# A minibinder against glucosamine-phosphate N-acetyltransferase

The target was glucosamine-phosphate N-acetyltransferase from an unclassified member of the Parcubacteria group.

Target sequence: MSSGHGWRYRPVIIREMHVEDLARGFLETLQSLSTTGNLTPIEWTDVYNELRNDPVYRIFVAEEDKKVIGTITLLLERKFIHAGGMVGHIEDVAVRKGWQGQGVGRKLVEHALREAEQFGCYKVILDCGEDNVLFYEKLGFRKHEICMRRDMT

Starting binder, 63 residues: RRAAEPFLAPIDEDGNVTVYAMDENQTFHEVEATRNREARTITATYDGETYELREDEANVVFL

Predicted structure:
């Protein structure tokens, strides 16, 4: 009730990523999550075009005043299990510092869940740190299995 | 004068261009630019210097 009430509203739009987002805060938003690396604009554009043309990848952004303030990636993973079932896999959920705690992450996840439903996914999976478990549980997720990691370098 | 300038210059469906220069920290900054459609070039000014970007040689992206 009290949080966000009485503030000047600014519309937050959830949409597919576009190439100009690379220059409108997309990389900075991801940097709140992890290091993005040092690529040239051409190399960044090549990454974008590769993912844009791959039906596995659905990248959405939260936009405020023409700037990216949040992002989510939904992977659509076809499997032989469940008779050719589709699994939605959420990765790279990031909200720009200064916008956290204002419902942006929830809107992004809700959008990804609607997309997964539209594609007929029989489940949606993700991994998260312990500090984010309650956030995802309020969105209908439950702890299920443990994420195992091996660094290849 | 550098051949590989760190520019992203998307051109929208109406043919308008916005030019961004990328700094050493991977941060893009919008810069002043004009497009010459006949010459197929984009002239951009960044950090007090003027650059000529050729559409076929620059970091130009068509949407």
């Amino acid at each position: 009730m009290s949080s966000g009430h009485g503030w000047r509203y600014r519309p937050v739009i959830i949409r597919e990523m576009h190439v100009e987002d690379l220059a409108r805060g997309f990389l900075e938003t991801l940097q709140s999550l992890s290091t993005t690396g040092n690529l040239t604009p051409i190399e960044w554009t090549d990454v974008y075009n590769e993912l844009r043309n791959d039906p596995v990848y659905r990248i959405f952004v939260a936009e405020e005043d023409k700037k990216v303030i949040g992002t989510i990636t939904l992977l659509l993973e076809r499997k032989f299990i469940h008779a050719g079932g589709m699994v939605g896999h959420i990765e790279d959920v990031a909200v720009r510092k200064g916008w956290q705690g204002q419902g942006v992450g929830r809107k992004l996840v809700e959008h990804a869940l609607r997309e997964a439903e539209q594609f007929g996914c029989y489940k949606v999976i993700l991994d998260c740190g312990e500090d984010n478990v309650l956030f995802y549980e309020k969105l209908g997720f439950r702890k299920h299995e443990i994420c195992m990691r091996r660094d290849m370098t | 004068r550098r051949a590989a300038e760190p520019f992203l210059a998307p051109i929208d469906e109406d043919g308008n261009v916005t030019v961004y220069a990328m700094d050493e920290n991977q941060t893009f900054h919008e810069v002043e630019a004009t497009r010459n459609r006949e010459a197929r070039t984009i002239t951009a000014t960044y950090d007090g210097e003027t650059y000529e970007l050729r559409e076929d040689e620059a970091n130009v992206v068509f949407l």

Nothing here was measured: every structure and every effect on binding came from computational prediction.

## The binder's first strand and nearby positions

The first variant combined Pro6Asp and Leu8Met. The binder's loop residue Pro6 grazed target Pro41, while Leu8, on strand 1, lay lightly against target Val19, Leu22, Ala23, Pro41 and Thr45. Predicted binding was much weaker, and no reliable pose emerged. Either substitution could have been responsible.

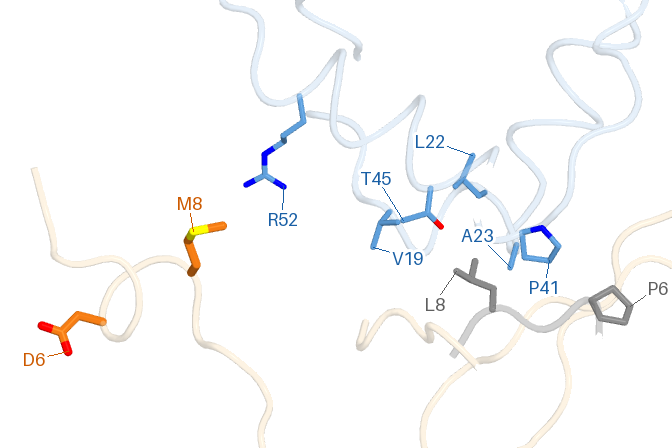
Leu8Met and Pro6Asp laid onto the earlier pose near target Val19, Leu22, Ala23, Pro41, Thr45 and Arg52, with old side chains gray, new ones orange and target residues blue. Dashes in these pictures mark polar contacts in a single prediction; the text counts only contacts that most of the models share.

Leu8Phe came next, with Thr27Asp on strand 3, where the threonine brushed target Glu28. The pair was predicted to weaken binding, and the binder could not be placed with confidence. A bulky ring may have fitted poorly at position 8, or the aspartate may have been repelled by Glu28.

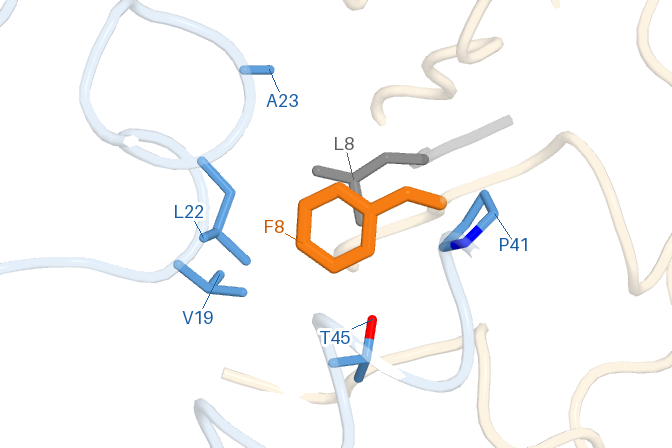
Leu8Phe with target Val19, Leu22, Ala23, Pro41 and Thr45.

Pro6Leu was paired with Gln26Ala. Whereas Pro6 had little contact, Gln26 on strand 3 rested against target Asn38 and hydrogen-bonded to target Trp44 and the backbone of Leu39. Predicted binding fell sharply, leaving no trustworthy pose. Alanine's methyl group cannot make those bonds, a plausible cause, although losing the rigid proline may also have mattered.

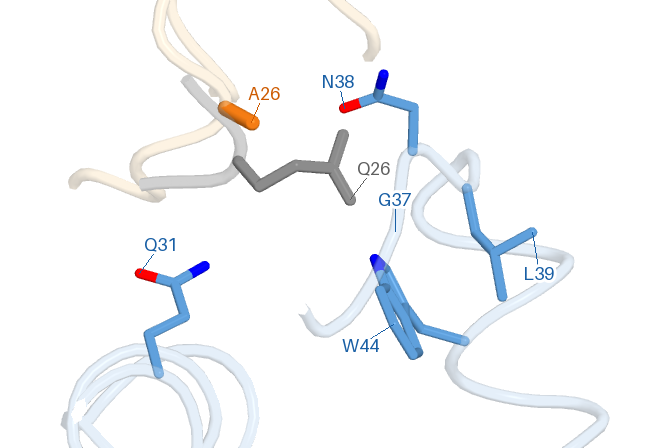
Gln26Ala laid onto the earlier pose, with target Gln31, Gly37, Asn38, Leu39 and Trp44.

## Around target residues 19 to 24

Ala4Asn changed a loop residue with no consistent target contact. Its companion, Tyr20Phe on strand 2, changed one that lay against target Ala23 and hydrogen-bonded to target Arg24. Predicted binding was stronger, and this variant replaced the starting design as the incumbent, the best design so far. Phe20 packed against both target residues, while Asn4 made no steady contact. The ring may have gained more from the nonpolar part of the arginine than the hydrogen bond had offered, though neither substitution was tested alone.

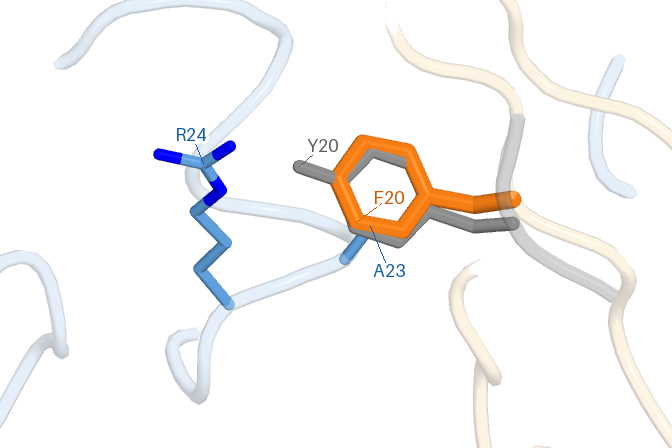
Tyr20Phe beside target Ala23 and Arg24.

Pro10Phe replaced a strand 1 residue that sat against target Glu20. On its own, it was predicted to strengthen binding, and it was carried forward. Phe10 spread across target Val19, Glu20 and Ala23, probably covering hydrophobic helix surface beyond the small proline's reach. Elsewhere, binder Ala58 gained contact with target Ile42, and binder Val61 lost contact with target Val19.

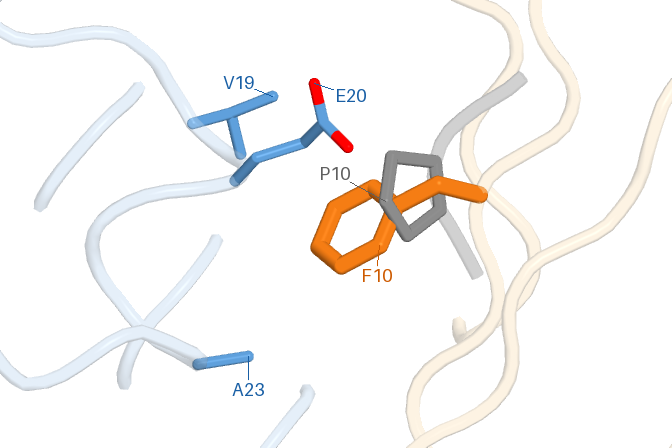
Pro10Phe with target Val19, Glu20 and Ala23.

## The binder's second strand

Met22Arg altered a side chain that lay across target Thr40 and Pro41. Predicted binding was far weaker, with no dependable pose. Arginine is long and flexible like methionine, but its charged tip is costly to shield from water and probably suited this uncharged patch poorly.

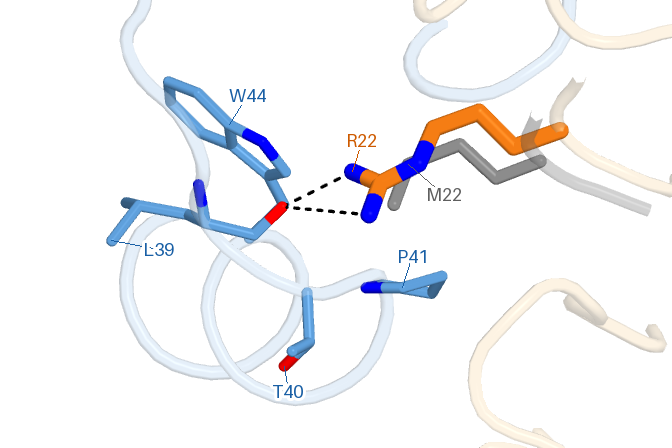
Met22Arg with target Leu39, Thr40, Pro41 and Trp44.

Another variant joined Phe20Arg to Thr27Val. Phe20 had covered target Ala23 and Arg24, and Thr27 had skimmed target Glu28. Together they were predicted to weaken binding. Arg20 kept contact with Ala23 and hydrogen-bonded to its backbone, but brought a positive charge close to Arg24. Val27 still only skimmed Glu28, and binder Leu8 settled against target Pro41. Charge repulsion was the likeliest explanation, and a reminder that a new hydrogen bond need not improve an interface.

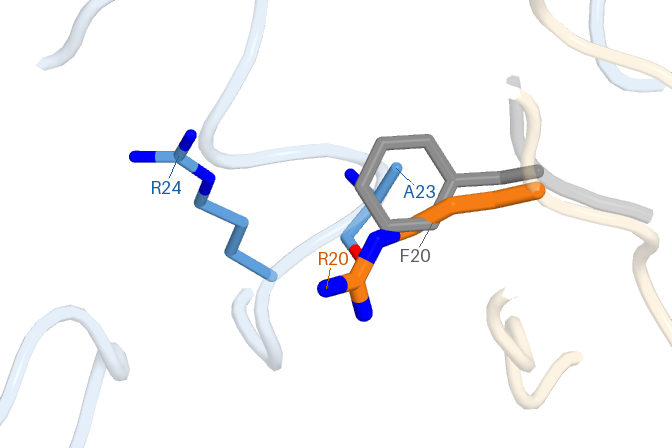
Phe20Arg next to target Ala23 and Arg24.

## Near target residues 38 to 45

Phe7Leu and Ala58Gly were made together. Phe7, on strand 1, just reached target Pro41, and the loop residue Ala58 leaned on target Ile42. Predicted binding was stronger, making this the new incumbent. Leu7 remained a marginal neighbor of Pro41, and Gly58 kept only faint contact with Ile42. The contacts did not explain the gain, and neither substitution could be credited separately.

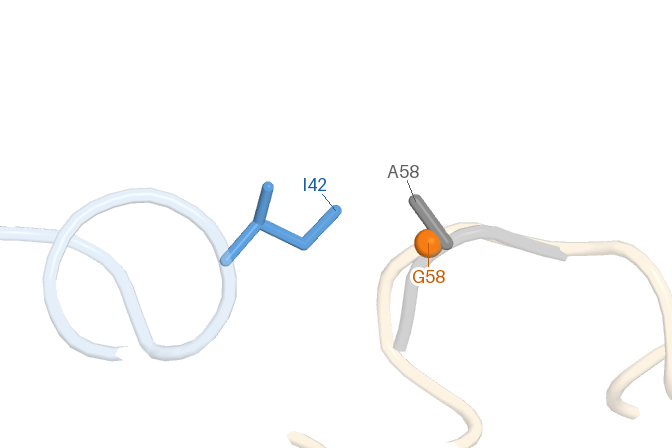
Ala58Gly near target Ile42.

Glu5Leu and Glu24Ala each removed a negative charge from a binder loop. Glu5 had rested on target Thr40, while Glu24 grazed target Asn38. Predicted binding was essentially unchanged, so the incumbent stayed. Leu5 left Thr40 and brushed target Pro41, Ala24 still grazed Asn38, and binder Leu8 gained contact with target Thr45. Both glutamates seemed dispensable, unless their effects had canceled.

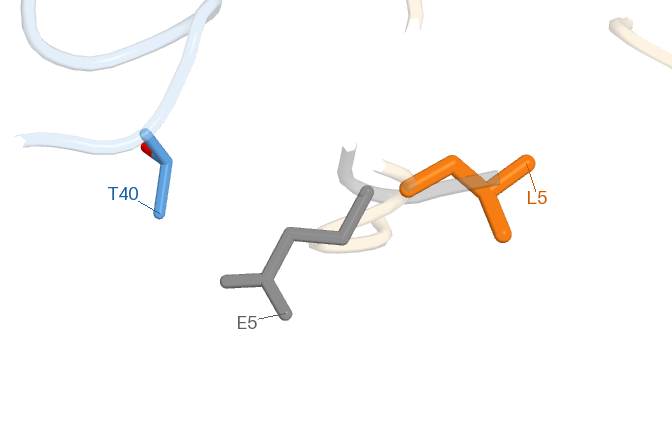
Glu5Leu near target Thr40.

Met22Asp put a short, acidic side chain where methionine spanned target Thr40 and Pro41. It was predicted to weaken binding greatly, and no convincing pose was found. Since both charges had now fared badly here, the patch appeared to favor a nonpolar partner.

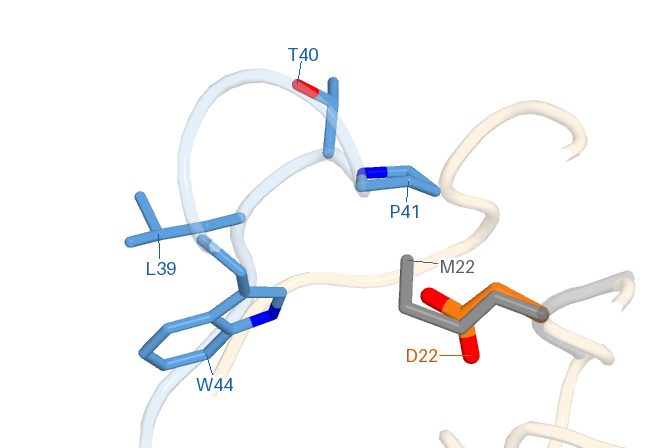
Met22Asp laid onto the earlier pose, with target Leu39, Thr40, Pro41 and Trp44.

Leu8Ser changed a residue that, in the incumbent, touched target Pro41 and Thr45 only lightly. Predicted binding dropped steeply, and the binder's placement became uncertain. Such light contacts did not readily explain the loss. Leucine may have supported the binder's fold or filled a gap at the interface. The earlier methionine and phenylalanine variants were consistent with a need for its particular shape, though both carried a second substitution.

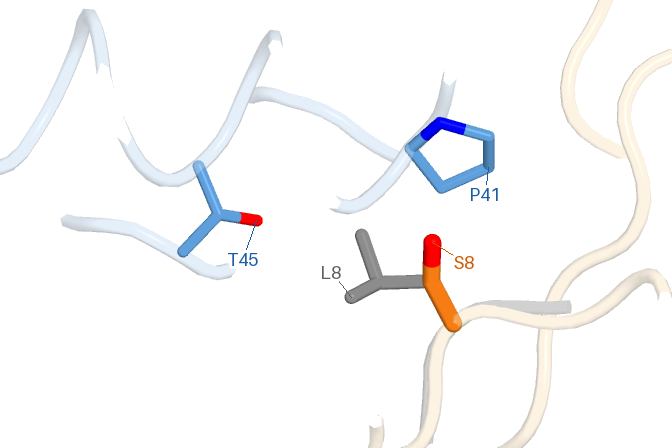
Leu8Ser laid onto the earlier pose near target Pro41 and Thr45.

## The binder's strands and loops

Val17Ala, on strand 2, was combined with the loop substitution Glu57Asp. Neither original residue had a steady target contact. The variant left predicted binding about where it had been and was not kept. The replacements also stayed clear of the target, which probably explained the lack of effect. Binder Glu5 lost contact with target Thr40 at no evident cost.

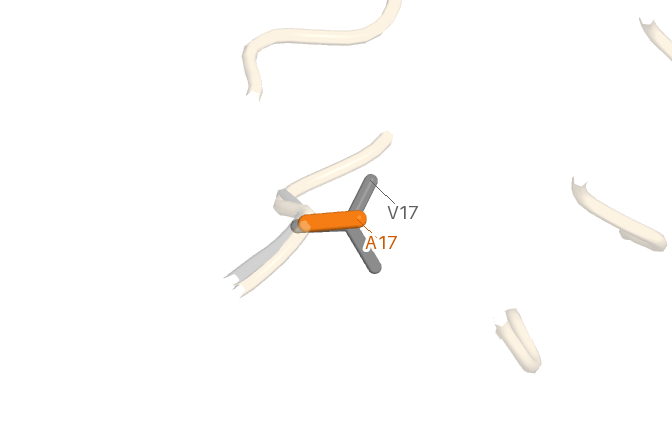
Val17Ala, with no target residue close enough to draw.

Met22Val and Asn59Met changed the binder's contact with target Thr40 and Pro41 and a loop contact with target Ile42, respectively. Predicted binding was much weaker. Val22 reached Pro41 but not Thr40, Met59 retained Ile42, and binder Phe10 lost target Ala23. Being hydrophobic was perhaps not enough at position 22, where the short, branched valine lacked methionine's reach. Met59 may have shared the blame.

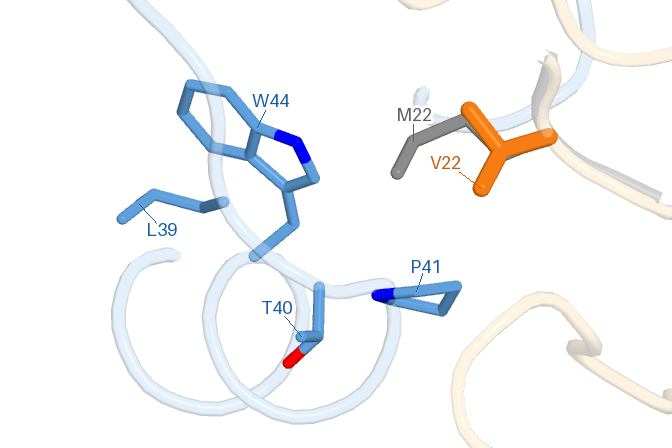
Met22Val with target Leu39, Thr40, Pro41 and Trp44.

Glu57Asp was then made alone, shortening a side chain that had no lasting target contact. There was no appreciable change in predicted binding, and the incumbent remained. Asp57 kept the charge and likewise did not engage the target. Binder Leu8 moved against target Pro41 without any clear benefit.

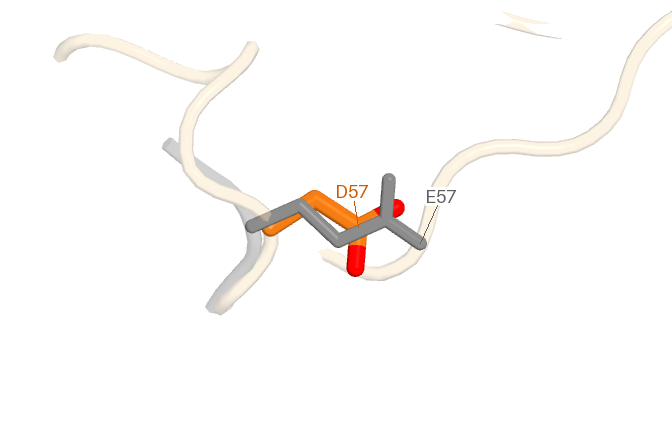
Glu57Asp, with no target residue near enough to show.

Glu24Ala by itself trimmed the loop residue that grazed target Asn38. Predicted binding held steady, and the substitution was not adopted. Alanine made the same slight contact, suggesting that the carboxylate had contributed little.

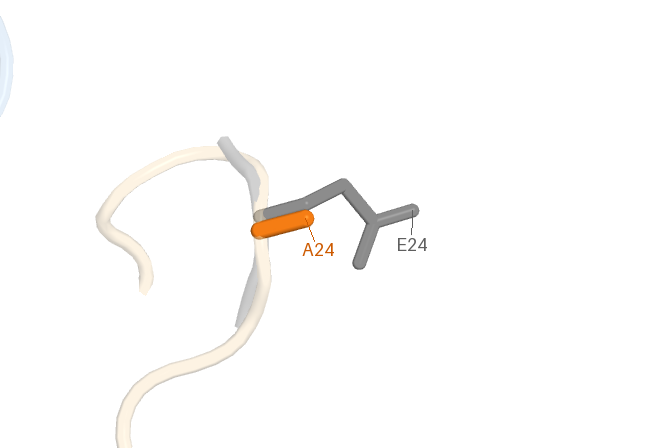
Glu24Ala, with no target residue within drawing range.

Glu5Leu alone replaced the glutamate resting on target Thr40. Predicted binding was about the same, and the incumbent again stood. Leu5 merely brushed target Pro41, so its added hydrophobicity probably found little to cover. With both single substitutions neutral, cancellation was an unlikely explanation for the earlier result with Glu5Leu and Glu24Ala.

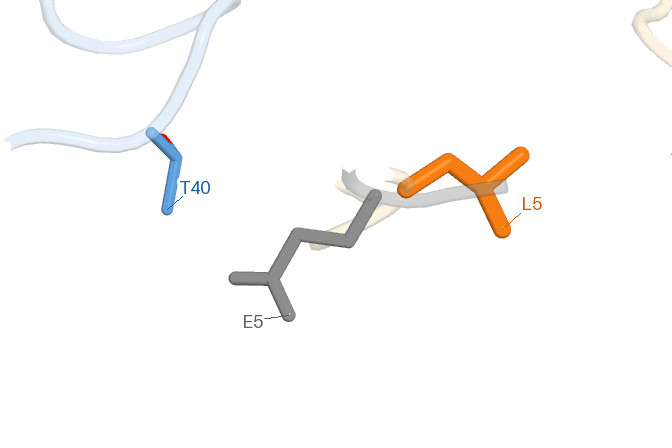
Glu5Leu shown with target Thr40.

## The central strands and the binder's ends

Gln26Ser was paired with Leu63His. Gln26 contacted target Asn38 and hydrogen-bonded to target Trp44 and the Leu39 backbone, while the C-terminal Leu63 lay against target Glu20. The pair was predicted to weaken binding severely. Ser26 bonded instead to the backbone of target Gly37, His63 hydrogen-bonded to Glu20, and binder Glu5 lost target Thr40. Serine was probably too short to bridge glutamine's partners. This agreed with the Gln26Ala variant, although neither isolated position 26.

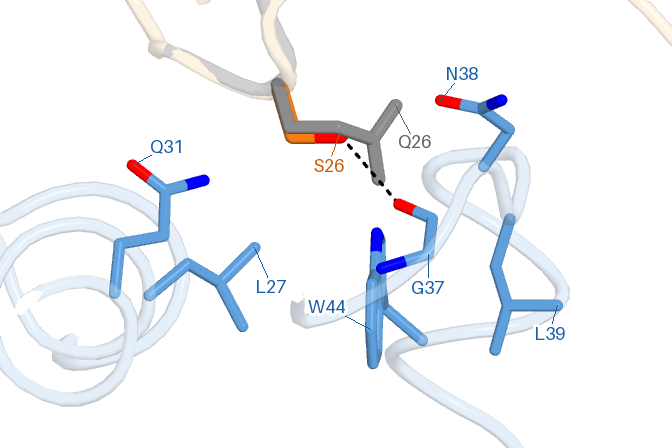
Gln26Ser with target Leu27, Gln31, Gly37, Asn38, Leu39 and Trp44.

Glu5Val and Met22Ser replaced residues that both touched target Thr40, with Met22 also covering target Pro41. Predicted binding was weaker. Each new side chain only grazed Pro41, though binder Gln26 gained a hydrogen bond to target Asn38. Because position 5 had tolerated leucine, the lost methionine packing was the likelier cause. The penalty was smaller than with arginine or aspartate, perhaps because serine brought no charge.

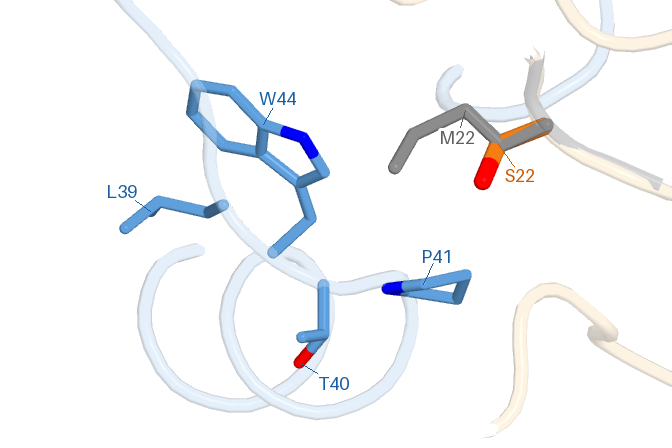
Met22Ser with target Leu39, Thr40, Pro41 and Trp44.

Phe28Leu changed a strand 3 residue whose ring nestled among target Leu22, Ala23, Leu27 and Pro41. Predicted binding was far weaker. Leu28 held on to Ala23 alone. Binder Phe20 also lost target Arg24, and binder Met22 exchanged target Thr40 for Trp44. The smaller side chain apparently underfilled this hydrophobic site and let its neighbors shift.

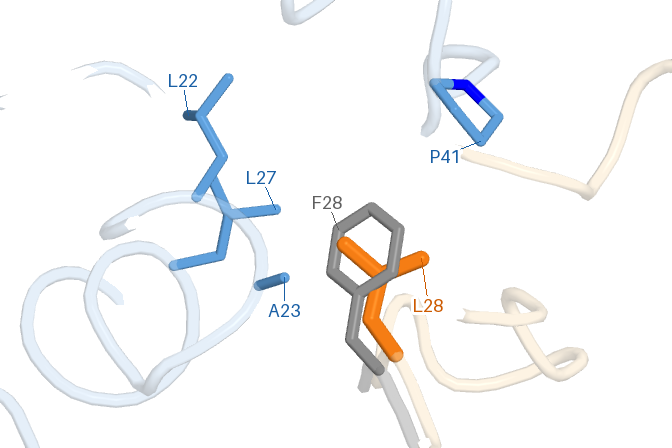
Phe28Leu with target Leu22, Ala23, Leu27 and Pro41.

## What the target wants from a binder

The best design overall was the incumbent established by Phe7Leu and Ala58Gly, which also carried Ala4Asn, Tyr20Phe and Pro10Phe. Its predicted binding was far stronger than that of the starting design, and its interface was modelled with confidence.

Final binder: RRANEPLLAFIDEDGNVTVFAMDENQTFHEVEATRNREARTITATYDGETYELREDEGNVVFL

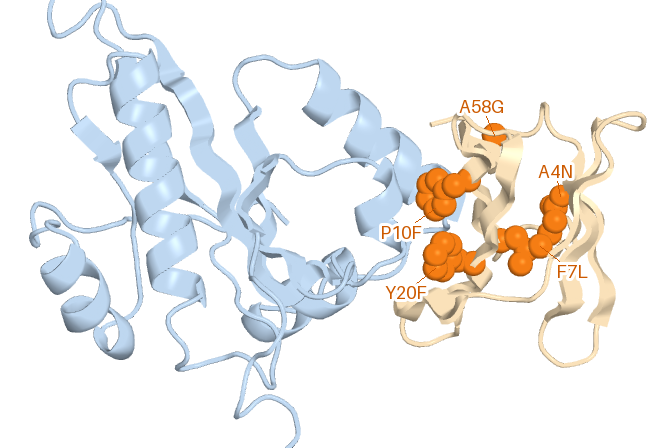
The whole final complex, with the target pale blue, the binder pale orange and side chains that differ from the start as orange spheres.

The predictions favored broad hydrophobic cover of the target's helical surface. Binder Phe10 spanned target Val19, Glu20 and Ala23, and binder Phe28 filled the site formed by target Leu22, Ala23, Leu27 and Pro41. Single substitutions supported a large aromatic side chain at each position. With less direct evidence, position 20 also favored phenylalanine, lying against target Ala23 and Arg24.

Along the neighboring stretch of the target, the predictions favored the long, nonpolar binder Met22 over Thr40 and Pro41. They also pointed to binder Gln26, with the reach to hydrogen-bond to target Trp44 and the Leu39 backbone. Binder Leu8 was worth keeping despite its light contacts. At the edges, binder Asn59 met target Ile42 and binder Leu63 met target Glu20, but neither was tested alone. Binder positions 5, 17, 24 and 57 tolerated the substitutions tried.

The changes to avoid, by these predictions, were a charged or shorter side chain at binder position 22, a small polar one at 8, a smaller one at 28 and probably at 26, and most likely a positive charge facing target Arg24.